# Changing a nanobody against a DUF2325 protein

Target, a DUF2325 domain-containing protein from Paenibacillaceae: MKLGAQDGKIKKTMTSYQLGHTGGERMKTIAVIGGSQKQTLERLARKQGCSIIFHSGKTGKKREKEFLPILRKADCVVIMAGALNHPSMWTVREVAEKLGKPIVYHQGFGATGALQKGAALIN

Starting nanobody: QVQLQESGGGLVQAGGSLRLSCAVSGIIVSDYLNYWYRQAPGKQRELVAIILDNGRPHYADSAKGRFTISRDNTKNTVYLQMDNLKPEDTAVYYCNADSPPGDYWGQGTQVTVSS

This is the structural model for those sequences.
């Protein structure tokens, strides 16, 4: 809910400041690419006051077309490195770079670690 | 052979400071995302800080404002400056360099903060 760039940082925003959670901006969104843990990620993200956009990483031949709208909505990107093939990983990296979105990798087990990394990037 | 070796841990009184170092050989540290994690007894390992390959730092809430991650590319070394230390910062601290397929860890260095 931000005013246009002509005003710079001037704000005129609705009730997001009144949620008492983050520093006066809308809820930040973490894209998690790879794996199958959508519901777990969404549940954990709700507890932490951020939102998740999940994609399994499985695509047809038009990878960029599938990833672009997801990454455009996100504030950062977490790649589940053990669950994403190399062509999809390269495509996600390329799209994130074009959009100026920070990216991290999660090699470890579990959705909690992935979210910790995503939260640090948007913090 | 890739090696990450942490140093700089020890015993410090609350309110004090420590500087951890992660000396890296076998890879170029700036080609990787670099992390500090910590693990206290009976707890799961948790993220402390990230420095991206472009040099931008990011922090977990528990570290923000007190800890500073940095990297010296000429020494191939990652640092964690820890200020205003608290007893709850007591843990083994690990450095990690990750850019798939490479995922490398140090053995850890103990930090103990006494009251």
């Amino acid at each position: 809910m931000k005013l246009g760039a002509q005003d710079g940082k001037i704000k005129k925003t609705m009730t997001s400041y009144q949620l008492g959670h983050t520093g006066g901006e809308r809820m930040k969104t973490i894209a998690v690419i790879g794996g199958s843990q959508k519901q777990t990620l969404e549940r954990l993200a709700r507890k932490q006051g951020c939102s998740i956009i999940f994609h399994s990483g499985k695509t047809g031949k038009k990878r960029e077309k599938e990833f672009l709208p997801i990454l455009r909505k996100a504030d950062c990107v977490v790649i589940m490195a053990g669950a994403l093939n190399h062509p999809s990983m390269w495509t996600v990296r390329e799209v994130a770079e074009k959009l100026g979105k920070p990216i991290v990798y999660h090699q470890g087990f579990g959705a909690t670690g992935a979210l910790q990394k995503g939260a640090a990037l948007i913090n | 052979q890739v090696q990450l070796q942490e140093s700089g841990g020890g015993l410090v009184q609350a309110g004090g400071s420590l500087r951890l170092s992660c000396a890296v050989s076998g890879i170029i540290v700036s080609d990787y995302l670099n992390y500090w994690y910590r693990q206290a007894p009976g707890k799961q390992r948790e993220l402390v800080a990230i420095i991206l390959d472009n040099g931008r730092p990011h922090y977990a809430d528990s570290a923000k404002g007190r800890f500073t991650i940095s990297r010296d590319n000429t020494k191939n070394t990652v640092y964690l400056q820890m200020d205003n230390l608290k007893p709850e910062d007591t843990a083994v601290y690990y450095c990690n360099a990750d850019s798939p397929p490479g995922d490398y860890w140090g053995q850890g260095t103990q930090v103990t903060v006494s009251s």

The target site spans a strand (I103 to Y105), nearby loop residues such as P102 and Q107, a patch around H86 and M89, and a helix carrying K117, A120 and L121. Numbering is sequential along each chain, not an antibody scheme.

All structures and outcomes are computed, with nothing measured in a lab. Each mutant changes the nanobody and is compared with the template, the best design so far.

## L33->W and I50->L

What do a larger CDR1 residue and a reshaped CDR2 residue do?

Result: Predicted binding is far weaker. In the template, both touch target V104, and L33 also meets Y105. The mutant has no reliable placement, and either change could be responsible.

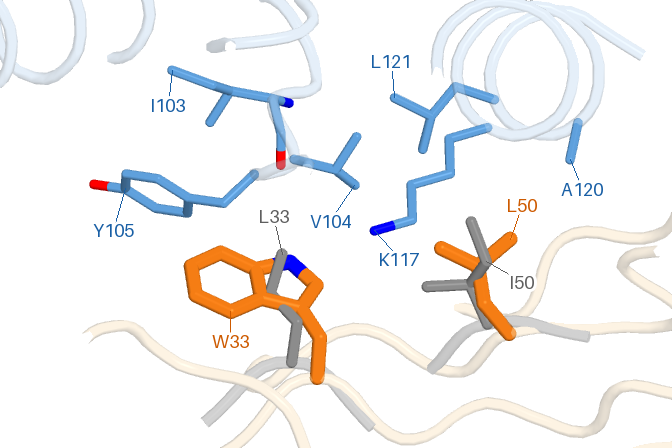
L33->W and I50->L near target V104 and Y105, with old side chains gray, new ones orange and target residues blue. These views use one predicted model apiece and draw its polar contacts as dashes; the description keeps to bonds found in a majority of the models.

## I50->S and D98->V

What if one position turns polar and another nonpolar?

Result: Computed binding drops sharply, leaving no trustworthy pose. Serine offers target V104 less nonpolar surface, and valine cannot reproduce D98's side-chain hydrogen bond to target Q107. Either may matter.

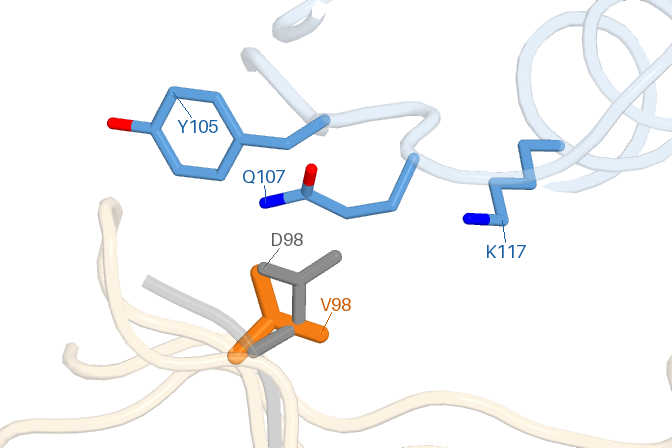
D98->V, overlaid on the template's pose, near target Y105, Q107 and K117.

## Y35->T

How does threonine compare with tyrosine in CDR1?

Result: This mutant is much less likely to bind, by the model, and its position is uncertain. Y35 lies against target K117 and hydrogen-bonds to the Y105 backbone. Threonine is probably too short to reach them.

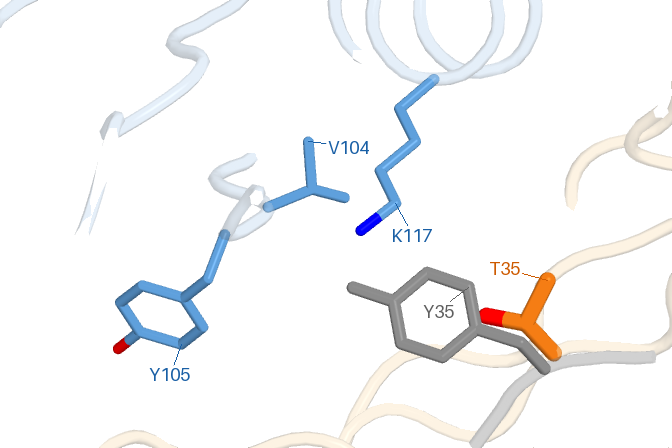
Y35->T near target V104, Y105 and K117.

## H58->Y

What follows from exchanging rings in CDR2?

Result: Predicted binding is far stronger, and this mutant becomes the template. Histidine's hydrogen bonds to the target backbone at A120 and L121 disappear, but tyrosine still rests on those residues and reaches P102, as nanobody L52 now does too. The larger ring probably covers this nonpolar patch better.

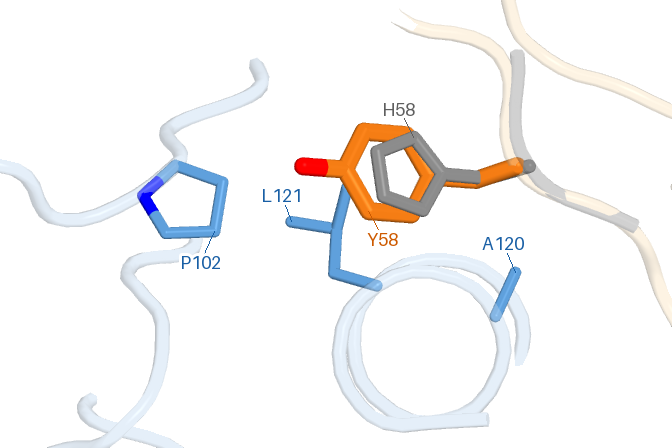
H58->Y near target P102, A120 and L121.

## I50->D and S99->V

How do an acid in CDR2 and a valine in CDR3 fare?

Result: The pair is predicted to be very harmful, with no dependable pose. S99 only grazes target Y105, while I50 sits against V104. Burying a charge there may be costly, though that change is not isolated.

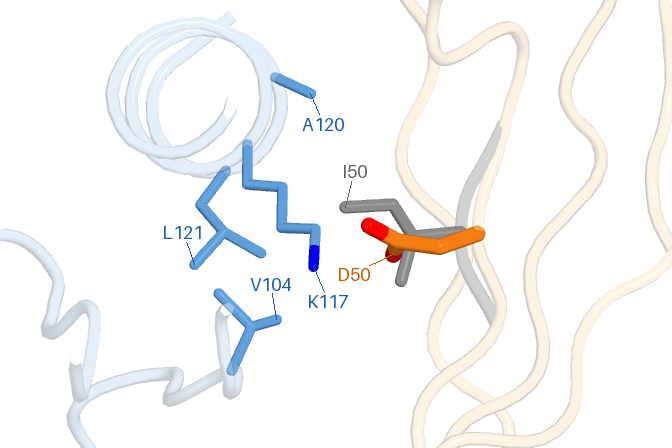
I50->D, overlaid on the template's pose, near target V104, A120 and L121.

## L33->T and P101->T

What does threonine do at these positions?

Result: Computed binding goes up, and both changes join the template. T33 gives up leucine's packing on target V104 and Y105, only brushing V104. T101 grazes target H86, where proline has no steady contact. Nanobody I50 shifts from V104 to A120 and L121, S99 gains a backbone hydrogen bond to Q107, and P100 leaves A81. The benefit may come from this resettling.

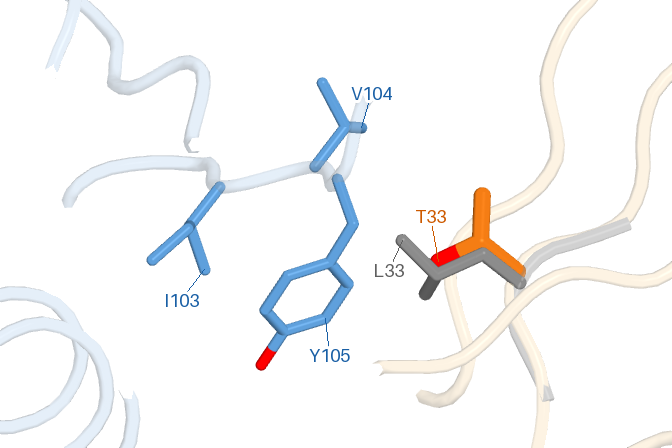
L33->T near target I103, V104 and Y105.

## D98->Y and P100->Y

What happens with two new tyrosines in CDR3?

Result: The mutant is a far poorer predicted binder and cannot be placed reliably. P100 contacts target M89 and Y105, while D98 hydrogen-bonds to Q107 and, in this template, forms a salt bridge with K117. A bulky ring may fit that polar spot badly.

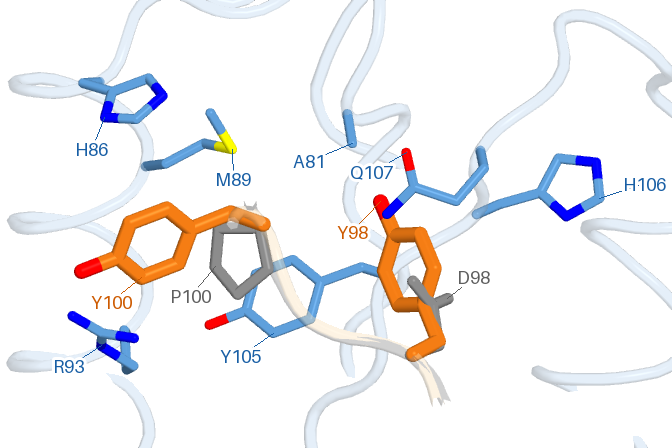
D98->Y and P100->Y, overlaid on the template's pose, near target M89, Y105 and Q107.

## S99->R and P100->Y

What if tyrosine at 100 comes with a neighbouring arginine?

Result: This is a better predicted binder, and both changes enter the template. Y100 keeps proline's contacts with target M89 and Y105, adds A81 and H86, and hydrogen-bonds to the L84 and H86 backbone. R99 retains the backbone bond to target Q107 and leans on Y105. Nanobody D53 gains a salt bridge with target R93. Tyrosine's ring and hydroxyl seem to suit this patch, though arginine may share the credit.

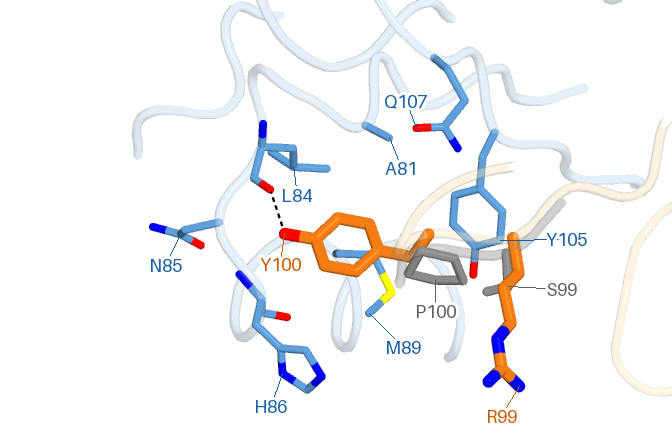
S99->R and P100->Y near target L84, H86, M89 and Y105.

## Y35->W and Y100->Q

Can tryptophan and glutamine stand in for these tyrosines?

Result: Computed binding falls steeply, and no credible pose emerges. Tryptophan may crowd target K117, and glutamine lacks the ring that lies against target M89 and Y105.

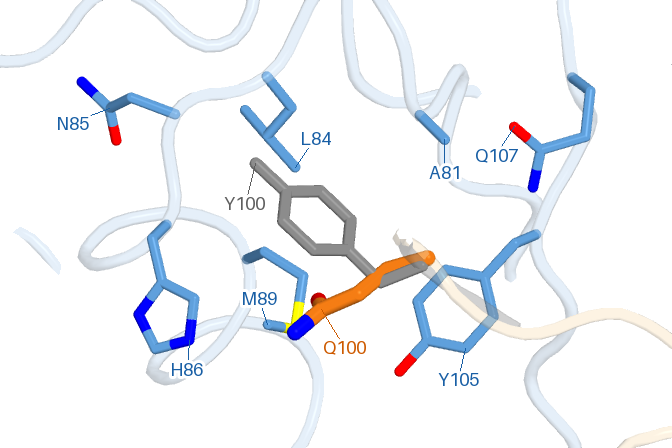
Y100->Q, overlaid on the template's pose, near target H86, M89 and Y105.

## I50->R and Y58->K

What do positive charges do in CDR2?

Result: They are predicted to be very harmful, leaving the pose unresolved. Both template residues cover target A120 and L121. Charges probably suit this nonpolar surface poorly, and nearby target K117 may repel them.

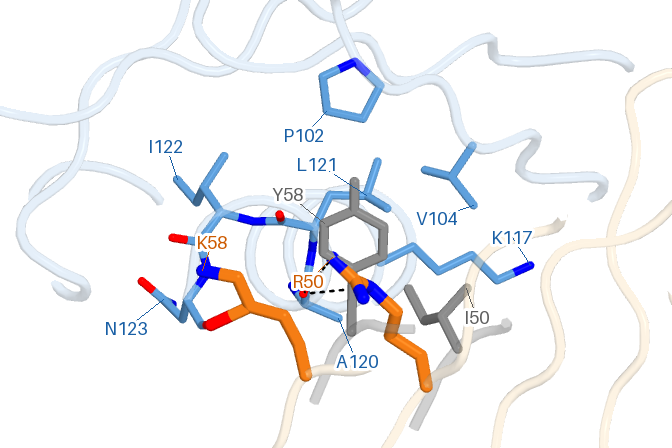
I50->R and Y58->K near target K117, A120 and L121.

## T33->I and D98->N

What comes of a nonpolar residue at 33 and an amide at 98?

Result: The pair is predicted to be harmless but no real gain, so the template stays. I33 restores packing on target V104 and Y105. N98 still touches target Q107 but loses the hydrogen bond and the K117 salt bridge. These effects may cancel, or each may be small.

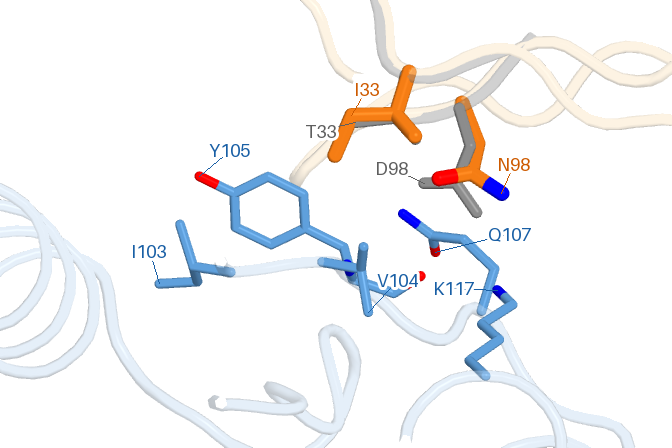
T33->I and D98->N near target V104, Y105, Q107 and K117.

## Y58->W and Y59->L

How does replacing adjacent CDR2 tyrosines turn out?

Result: Predicted binding is much weaker, without a convincing pose. Y59 bonds to target N123 through its backbone, which leucine could also do. Tryptophan may be too bulky beside target P102, A120 and L121, but the changes are not separated.

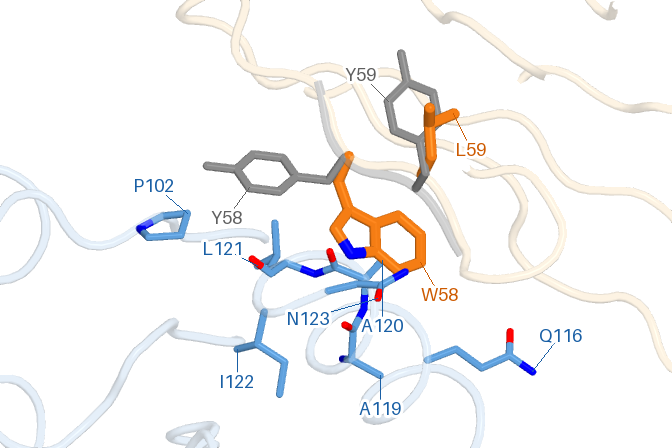
Y58->W and Y59->L, overlaid on the template's pose, near target P102, L121 and N123.

## Y58->L

Can leucine take the ring's place?

Result: By the model, this mutant is far less likely to bind, and its placement is unclear. Nonpolar character alone seems insufficient: covering target P102, A120 and L121 probably takes tyrosine's reach and flat shape.

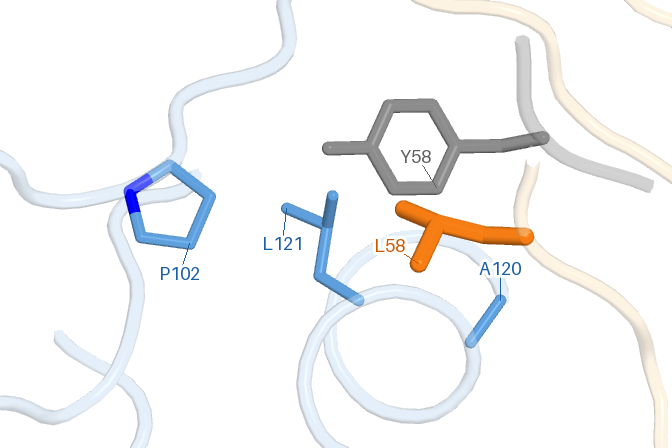
Y58->L near target P102, A120 and L121.

## D98->I and Y100->L

How do branched nonpolar residues fare in CDR3?

Result: Computed binding goes far down. I98 only skims target Y105, Q107 and K117, without aspartate's polar bonds. L100 meets target M89 and W90 but loses tyrosine's other contacts. Nanobody R99 loses its bond to Q107, and I50 slips back to V104. New hydrogen bonds from framework Y37 and K64 apparently fail to compensate.

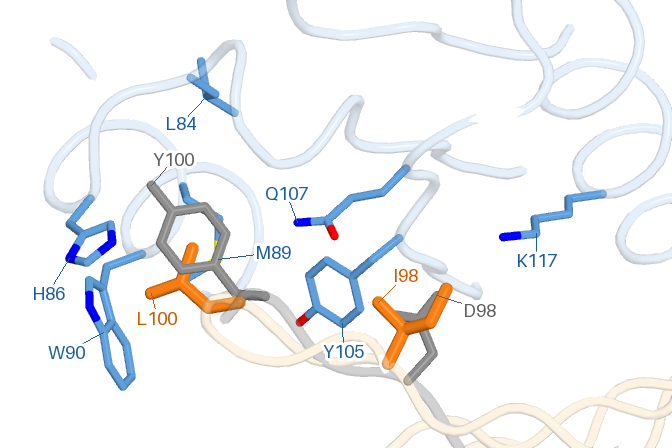
D98->I and Y100->L near target M89, W90, Q107 and K117.

## Y35->F and Y100->A

What does trimming these tyrosines do?

Result: Predicted binding is weaker. F35 preserves the contact with target K117. A100 still touches target M89 and Y105 and adds a backbone hydrogen bond to Q107, but loses A81, L84 and H86, which plausibly explains the decline.

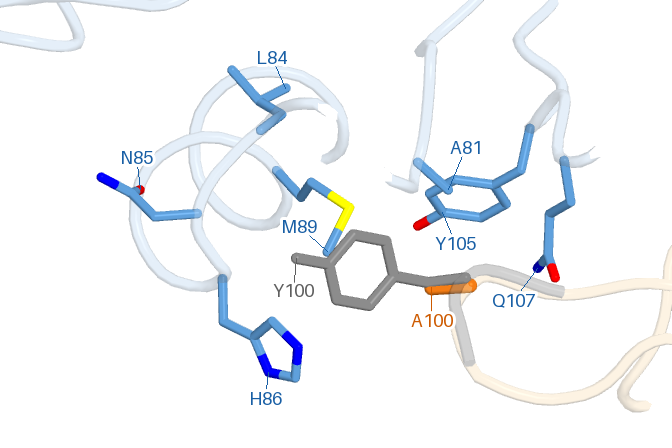
Y100->A near target A81, L84, H86 and M89.

## Y35->W and Y100->M

What if tryptophan at 35 comes with methionine at 100?

Result: The mutant is a much poorer predicted binder, with no settled pose. Methionine cannot copy tyrosine's hydrogen bonds to target L84 and H86. Since alanine and leucine at 100 each allow a pose, crowding by W35 near target K117 is a reasonable suspect.

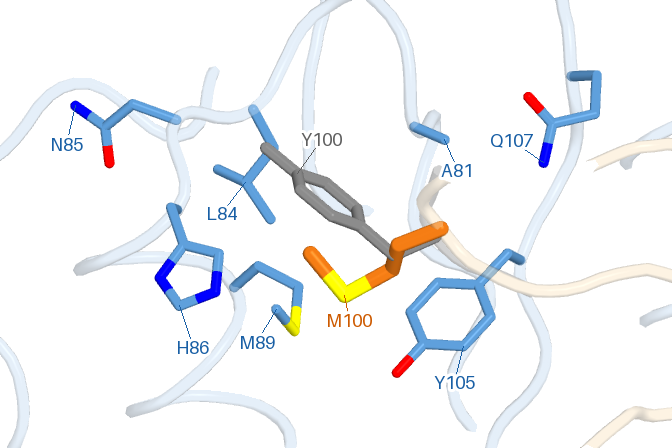
Y100->M, overlaid on the template's pose, near target L84, H86 and M89.

## What this target wants

The best design carries L33->T, H58->Y, S99->R, P100->Y and P101->T. Its interface is confidently modelled, and its predicted binding is far stronger than at the start.

Final sequence: QVQLQESGGGLVQAGGSLRLSCAVSGIIVSDYTNYWYRQAPGKQRELVAIILDNGRPYYADSAKGRFTISRDNTKNTVYLQMDNLKPEDTAVYYCNADRYTGDYWGQGTQVTVSS

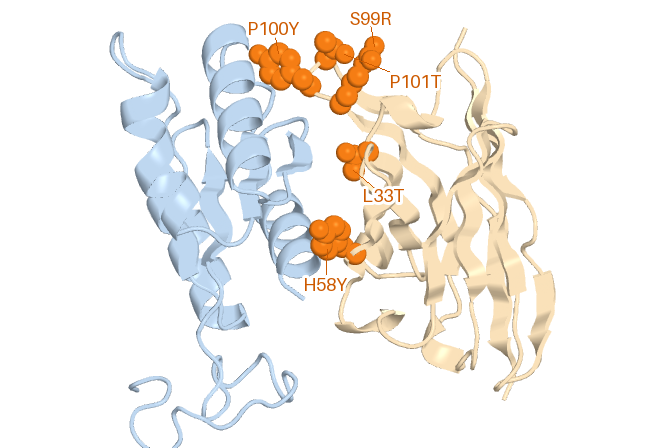
The final complex, with the target pale blue, the nanobody pale orange and changed side chains as orange spheres.

The predictions favor tyrosine at nanobody position 58, over target P102, A120 and L121, the only benefit traced to a single change. Paired changes support tyrosine at 100, reaching the target backbone at L84 and H86, with arginine at 99 against Y105. They also favor keeping isoleucine at 50, a small polar residue at 98 facing target Q107, and a single aromatic ring at 35 against K117. Position 33 seems to accept threonine or a medium nonpolar residue.

The predictions argue against threonine at 35 and leucine at 58. With less certainty, because the changes come in pairs, they also disfavor tryptophan at 33, 35 or 58, charges at 50 or 58, and nonpolar or bulky residues at 98.